The target is a copper(I)-binding protein from Sphingomonadales. The binder, an antibody Fv, sits on a patch of strands and loops with many acidic side chains.

Target sequence: MHKFLSVIFGGALLMALTACGQGDVLYVDEAVVNLSPVDGNPSSGYFDVHGGPEDVELVGVTSDDVVRLELHETVEENGVSVMQPVKSVPVPAGKTVSFEPGGKHLMIWGIGNGSISRGSLKMIFIFSNDDRIEFDAVVRKMGDPE

Starting Fv: VH: QVQLQESGPGLVKPSETLSLTCTVSGFSITKYELHWVRQAPGKGLEWLGVIRIVLTTRYNTPFTSRLTISVDTSKNQFSLKLSSVTAADTAVYYCARSARGALDHWGQGTLVTVSS VL: EIVLTQSPDFQSVTPKEKVTITCRASQSVGSNLHWYQQKPDQSPKLLIKHASTLESGIPSRFSGSGSGTDFTLTINSLEAEDAATYYCQQSYDSPQTFGQGTKLEIK

Co-folded model of the target and the binder:
């Protein structure tokens, strides 16, 4: 697992060092998957990305137990809201970028029965600085409490 | 049922430390962001800070030298300490949980009066 | 720090009318803008999360819209119980901030 905080080698010691952007750690939180009630239709995924000490982009999300995953967002086109795939999502340092209905979201096809039974889906979030973050998203059926 | 409850002294002398504890039930404090918010009498809401256990702790800028938020996972509690208080720190103090940034559950609030 | 400016500060409204409250952020907060209702001597209650998502258990007469810097809370067909102070809050950047509040009163 190669999640790194950028550490400035100042010596010492500490190692510690560093904490440029103190308290800023790149992480993903509160990921959920809302199962499609219709077989063959994609399910939706929502989560927060918390920026770390430097600007990055979320460039991909993968899972070993799905057929396909895509990043999407809703944009205005001629006064009408349309959903379209995106290649990446900017995550500025120290900021929180949220995925929600009517905004940015994951489209997820073909979730395995094991993940559905277990109620969780392991996802790997891949960033432009080569950080990879694993998170077990909660899998919810239509009508489940949030 | 998610619940949060503030406890602590209602009266604090100037220059002393205000100390409050939030006891939670119905969720694990290790899985959510935990906040303190206050409201001076007749005024609006003021965010004080947040802790996400292991990941981050952040405080509102005027409080960075005076405020500590800490956690006791064995008791499912988190706490606020605010040092060197003045009359300006008189307020109702709320603990709250956020989900995805939205403060979806709040404690009842506890009034802390700073007075000689 | 991101300043949230609500408008109006105060409004007196007849039951059954539509009420619109705005929140303007000093810089973009994306969709990380949330709305709360606070009645006297009570804790705030979440109404709308992420600009437009209605919180579970909140009546459908409440709705939210906007993104970036300009946000609106709408109450369709105001009820007497909606007399309260309303706050917007952003969770995009630290420190998190609230608007100054909008007090609604029933005529």
């Amino acid at each position: 697992m190669h999640k790194f905080l950028s550490v400035i080698f100042g010596g010492a010691l500490l190692m510690a060092l560093t904490a440029c952007g103190q308290g800023d750690v790149l992480y993903v939180d509160e990921a959920v998957v809302n199962l499609s009630p219709v077989d063959g239709n994609p399910s939706s995924g929502y989560f927060d990305v918390h920026g770390g000490p430097e600007d990055v982009e979320l460039v991909g999300v993968t899972s070993d137990d799905v057929v396909r995953l895509e990043l999407h967002e809703t944009v205005e086109e001629n006064g009408v809201s349309v959903m379209q795939p995106v290649k990446s999502v900017p995550v500025p340092a120290g900021k929180t970028v949220s995925f929600e209905p009517g905004g940015k979201h994951l489209m997820i096809w073909g979730i395995g029965n094991g993940s559905i039974s277990r109620g969780s889906l392991k996802m790997i979030f891949i960033f432009s600085n080569d950080d990879r973050i694993e998170f077990d998203a909660v899998v919810r059926k239509m009508g489940d409490p949030e | 049922q998610v619940q949060l409850q503030e406890s602590g002294p209602g009266l604090v002398k100037p220059s002393e430390t205000l100390s409050l504890t939030c006891t939670v039930s119905g969720f694990s404090i290790t899985k959510y962001e935990l906040h303190w918010v206050r409201q001076a009498p007749g005024k609006g809401l003021e965010w004080l800070g947040v802790i996400r256990i292991v990941l981050t702790t952040r405080y509102n800028t005027p409080f960075t030298s005076r405020l500590t938020i800490s956690v006791d996972t064995s008791k499912n509690q988190f706490s606020l300490k605010l040092s060197s208080v003045t009359a300006a720190d008189t307020a109702v103090y709320y603990c709250a949980r956020s989900a995805r940034g939205a403060l979806d559950h709040w404690g009842q609030g506890t009034l802390v009066t700073v007075s000689s | 720090e991101i300043v949230l400016t609500q408008s109006p500060d105060f409004q007196s409204v007849t039951p059954k009318e539509k009420v619109t409250i705005t929140c303007r952020a000093s810089q973009s907060v994306g969709s990380n803008l949330h709305w709360y209702q606070q009645k006297p001597d009570q804790s705030p209650k979440l109404l709308i999360k992420h600009a437009s998502t209605l919180e579970s258990g909140i009546p459908s007469r409440f709705s939210g819209s906007g993104s970036g810097t300009d946000f609106t809370l709408t109450i369709n067909s105001l009820e007497a119980e909606d007399a309260a102070t309303y706050y917007c809050q952003q969770s995009y950047d630290s420190p998190q901030t609230f608007g100054q509040g909008t007090k609604l009163e029933i005529k």

Every structure and outcome here is computed from predicted interfaces, and none is measured. Numbering runs sequentially along each chain, with no antibody scheme. Each mutant is compared with the template, the best design so far.

Problem: Heavy-chain Arg52, in CDR-H2, lies against target Tyr27 and forms a salt bridge with target Asp29. What does Arg52Asn do?

Solution: Predicted affinity rises, and this mutant becomes the template. Asn52 keeps the Tyr27 contact and adds a hydrogen bond to it. The pose shifts: heavy-chain Leu55 leaves Tyr27, while heavy-chain Ile53 settles on target Tyr27 and Asp29, and heavy-chain Val54 on target Val25. The shorter side chain may let the loop fit more snugly.

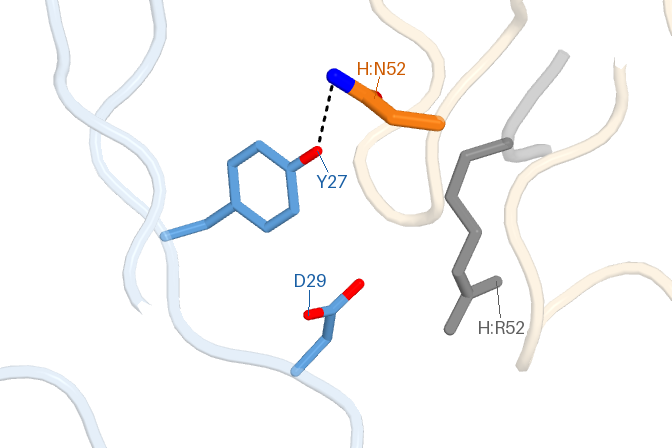
Heavy-chain Arg52Asn by target Tyr27 and Asp29, with the old side chain gray, the new one orange and target residues blue. These views use one predicted model apiece and draw its polar contacts as dashes; some don't hold up in repeat predictions, and the text doesn't count them.

Problem: Light-chain Asn32, in CDR-L1, hydrogen-bonds to target Ser98 and the backbone of target Thr96. How does Asn32His fare?

Solution: It is expected to be a far weaker binder, and no reliable pose emerges. The bulkier ring probably cannot reproduce the small amide's hydrogen bonds.

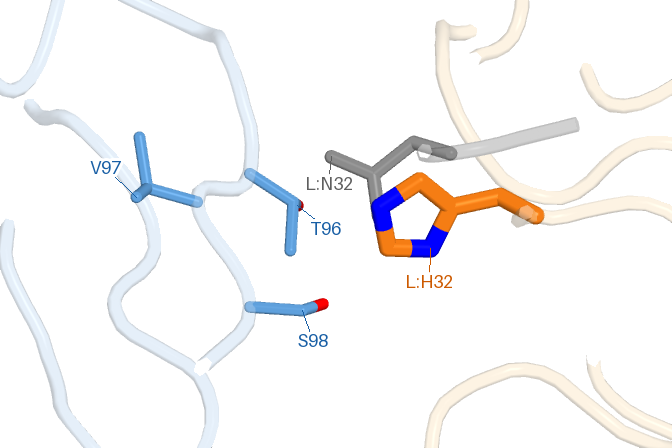
Light-chain Asn32His beside target Thr96, Val97 and Ser98.

Problem: In CDR-H2, heavy-chain Ile53 rests on target Tyr27 and Asp29, and heavy-chain Thr57 grazes target Gln22. What comes of Ile53His + Thr57Gln?

Solution: Predicted affinity falls. His53 touches the same two residues, while Gln57 finds no lasting partner. Polar histidine may suit that surface less well, but either swap could be responsible.

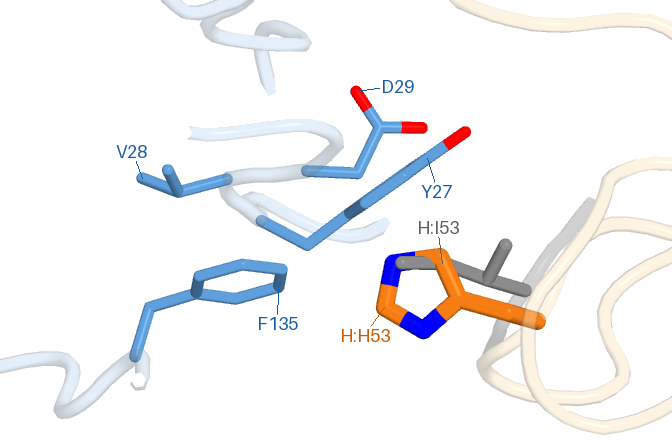
Heavy-chain Ile53His near target Tyr27, Val28, Asp29 and Phe135.

Problem: Heavy-chain Ala99, in CDR-H3, only brushes target Glu30. What happens with Ala99Lys?

Solution: Predicted affinity is about level, so the template stays. Lys99 hydrogen-bonds to the backbone of target Glu146 but nears the like charge of target Arg140, and heavy-chain Arg100 loses contact with target Tyr46. These effects may cancel.

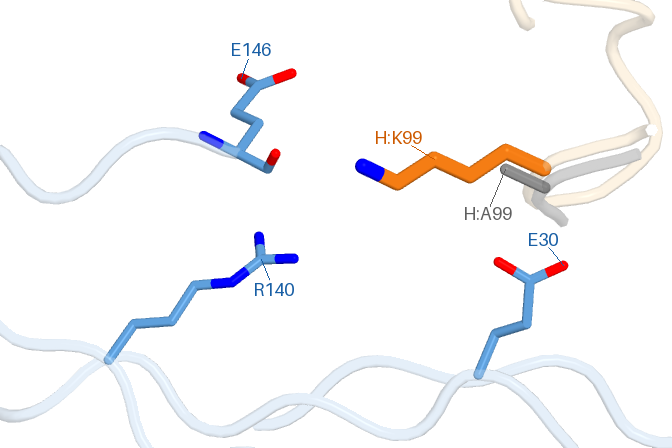
Heavy-chain Ala99Lys with target Glu30, Arg140 and Glu146.

Problem: Heavy-chain Thr56 skims target Gly23 and Val25, while heavy-chain Arg58 leans on target Gln22 and pairs with target Asp24. What follows from Thr56Phe + Arg58Tyr in CDR-H2?

Solution: The mutant is predicted to bind much more weakly and cannot be placed with confidence. The missing salt bridge, the added aromatic bulk or both could be the cause.

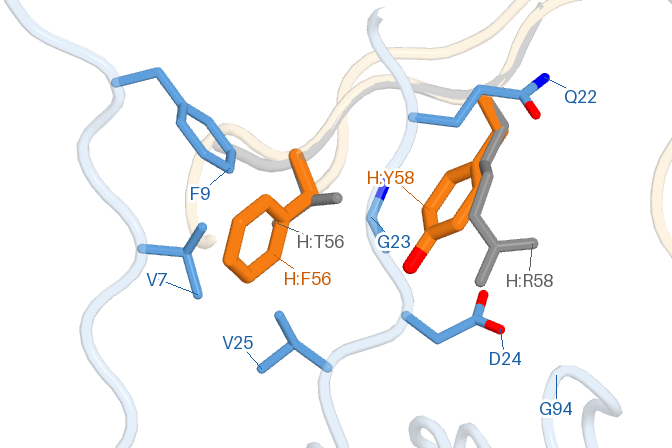
Heavy-chain Thr56Phe + Arg58Tyr laid onto the template's pose, near target Gln22, Gly23, Asp24 and Val25.

Problem: Heavy-chain Leu55, in CDR-H2, now has no consistent contact with the target. What is the effect of Leu55Ile?

Solution: Predicted affinity falls sharply, and the pose becomes uncertain. The contacts do not explain this, though branching nearer the backbone might disturb the loop.

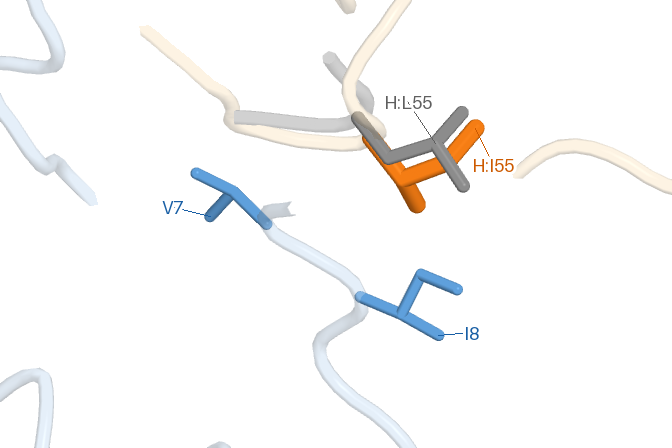
Heavy-chain Leu55Ile laid onto the template's pose, with target Val7 and Ile8.

Problem: Light-chain Tyr92, in CDR-L3, lies along target Lys95 and shares a backbone hydrogen bond with target Thr96. How does Tyr92Ile compare?

Solution: A much weaker binder is expected. The backbone bond survives, but the Lys95 contact goes, suggesting that a flat ring supports lysine's long carbon chain better than isoleucine can.

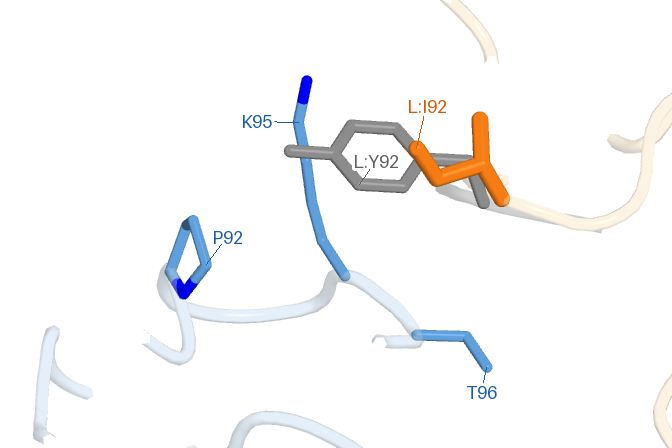
Light-chain Tyr92Ile by target Pro92, Lys95 and Thr96.

Problem: Heavy-chain Tyr59, in CDR-H2, makes a backbone hydrogen bond to target Gln22. What does Tyr59His change?

Solution: Predicted affinity hardly moves, and the swap is not kept. His59 has no regular target contact, so that bond probably contributes little.

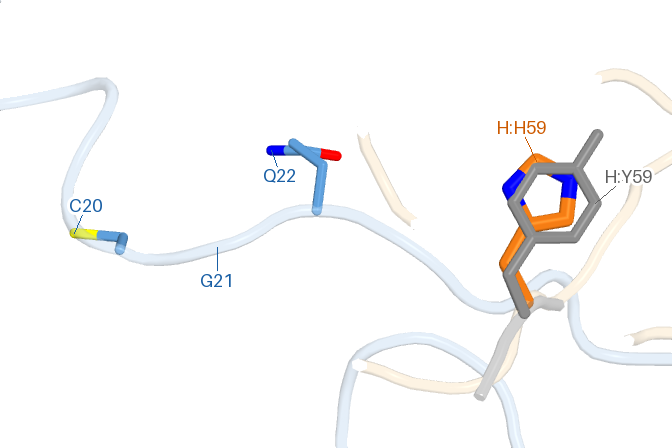
Heavy-chain Tyr59His near target Cys20, Gly21 and Gln22.

Problem: Heavy-chain Ile53 touches target Tyr27 and Asp29. What happens when Ile53Val trims it by one carbon?

Solution: The mutant is predicted to bind about as tightly, and the template keeps isoleucine. Val53 retains only Tyr27. Hydrogen bonds from heavy-chain Asn52 to target Tyr27 and light-chain Ser31 to target Glu100 disappear, perhaps offset by a salt bridge from heavy-chain Arg100 to that glutamate.

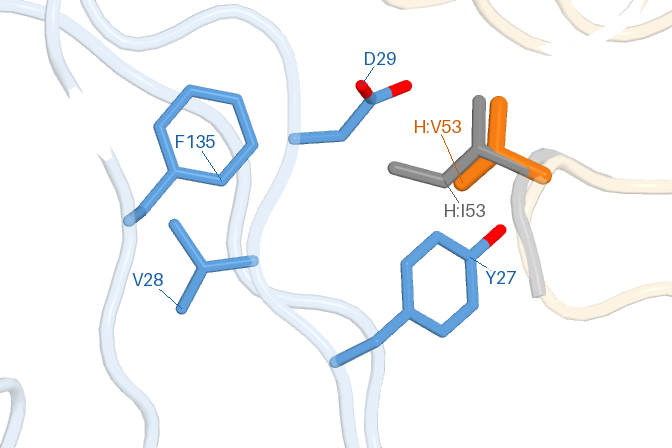
Heavy-chain Ile53Val beside target Tyr27, Val28, Asp29 and Phe135.

Problem: Heavy-chain Tyr32, in CDR-H1, sits against target Glu30. What if Tyr32Phe removes its hydroxyl?

Solution: Predicted affinity holds steady, and tyrosine stays. The ring still meets Glu30, so the hydroxyl seems dispensable. Target Glu100 again trades its bond to light-chain Ser31 for a salt bridge with heavy-chain Arg100.

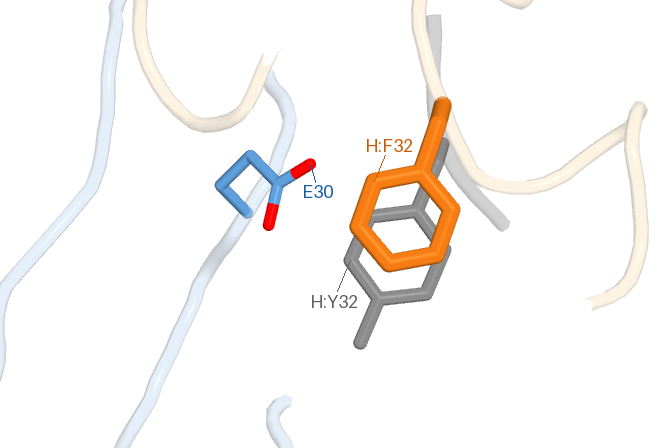
Heavy-chain Tyr32Phe next to target Glu30.

Problem: Light-chain Tyr92 meets target Lys95 and bonds backbone to backbone with target Thr96. Where does Tyr92Ser leave the design?

Solution: It is predicted to bind far more weakly, with no trustworthy pose. As with isoleucine, losing the ring is the likely reason.

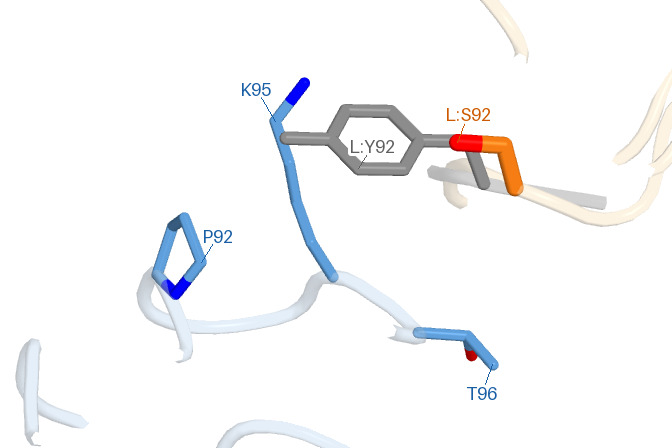
Light-chain Tyr92Ser with target Pro92, Lys95 and Thr96.

Problem: Light-chain Pro95, in CDR-L3, makes no sustained target contact. What does Pro95Leu do?

Solution: The mutant is expected to be a stronger binder and becomes the template. Leu95 has no steady partner either, but neighboring light-chain Ser94 now hydrogen-bonds to target Asp24 and, backbone to backbone, target Gly94. Removing proline's constraint may let the loop reach them. Meanwhile, heavy-chain Thr56 takes over from Val54 against target Val25, and heavy-chain Arg100 leaves target Tyr46.

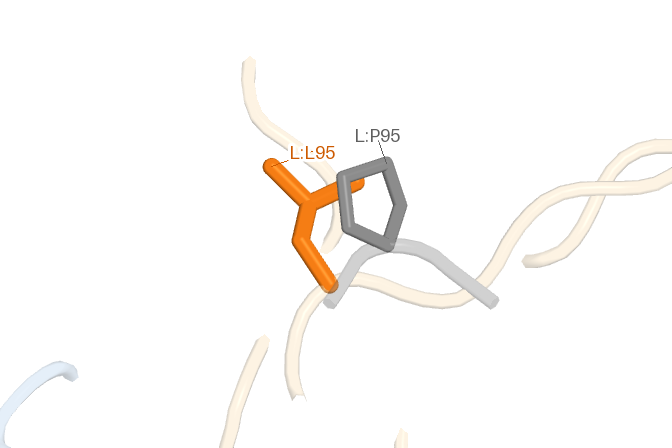
Light-chain Pro95Leu, with no target residue close enough to draw.

Problem: In this template, light-chain Tyr92 presses on both target Lys95 and Thr96, keeping its backbone bond. How does Tyr92Trp fare?

Solution: Predicted affinity is essentially unchanged, so tyrosine remains. Trp92 keeps those contacts and adds target Pro92 and Val97, while light-chain His50 settles against target Glu100. An aromatic ring seems to be what matters, with extra surface adding little.

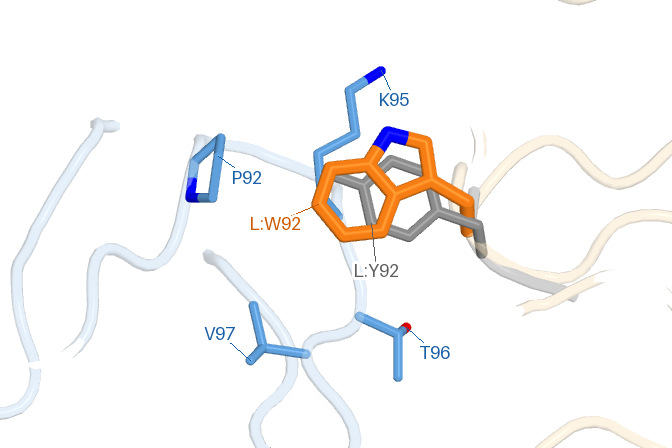
Light-chain Tyr92Trp among target Pro92, Lys95, Thr96 and Val97.

Problem: Heavy-chain Glu33, in CDR-H1, hydrogen-bonds to target Tyr27 and sits near the like charge of target Asp29. Heavy-chain Ala99 just reaches target Glu30. What results from Glu33Arg + Ala99Lys?

Solution: The mutant is predicted to bind more tightly, and both swaps are kept. Arg33 forms salt bridges with target Asp29, Glu30 and Asp48 and rests on target His50. Lys99 bonds to the backbone of target Glu146. Since Ala99Lys alone made little difference on an earlier template, the charge reversal probably supplies most of the gain, though it is not tested alone.

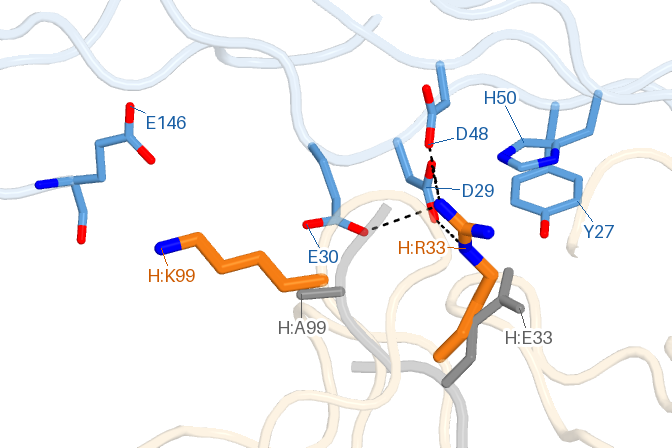
Heavy-chain Glu33Arg + Ala99Lys with target Tyr27, Asp29, Glu30, Asp48, His50 and Glu146.

The best design carries heavy-chain Glu33Arg + Arg52Asn + Ala99Lys and light-chain Pro95Leu. Its interface is modelled with confidence, and its predicted affinity is far above that of the start.

Final Fv: VH: QVQLQESGPGLVKPSETLSLTCTVSGFSITKYRLHWVRQAPGKGLEWLGVINIVLTTRYNTPFTSRLTISVDTSKNQFSLKLSSVTAADTAVYYCARSKRGALDHWGQGTLVTVSS VL: EIVLTQSPDFQSVTPKEKVTITCRASQSVGSNLHWYQQKPDQSPKLLIKHASTLESGIPSRFSGSGSGTDFTLTINSLEAEDAATYYCQQSYDSLQTFGQGTKLEIK

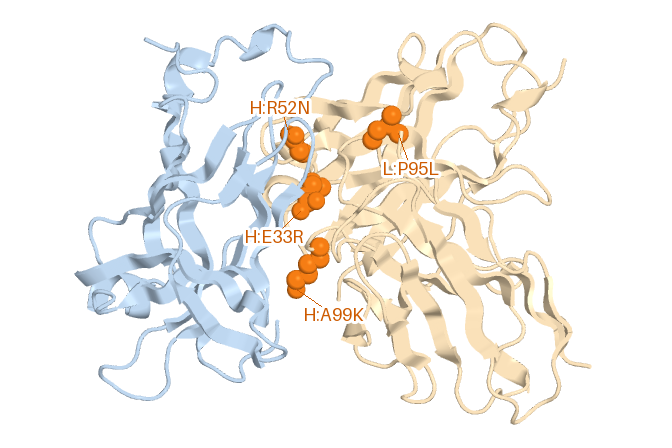
The final complex, target pale blue and binder pale orange, with side chains that differ from the start as orange spheres.

The predictions favor well-placed positive charge facing this target's acids. Heavy-chain Arg33 meets target Asp29, Glu30 and Asp48, heavy-chain Arg58 meets target Asp24, and heavy-chain Arg100, never swapped, meets target Asp48 and Glu100. Around target Tyr27, they prefer a compact asparagine to arginine at heavy-chain 52, beside isoleucine or valine at 53.

Along target Gly94 to Ser98, they favor a light chain with a small amide at 32, an aromatic ring at 92 and leucine over proline at 95. They argue against histidine at light-chain 32 and isoleucine or serine at light-chain 92. In the heavy chain, the things to avoid are Leu55Ile, the pairs Ile53His + Thr57Gln and Thr56Phe + Arg58Tyr, and probably an acid at 33.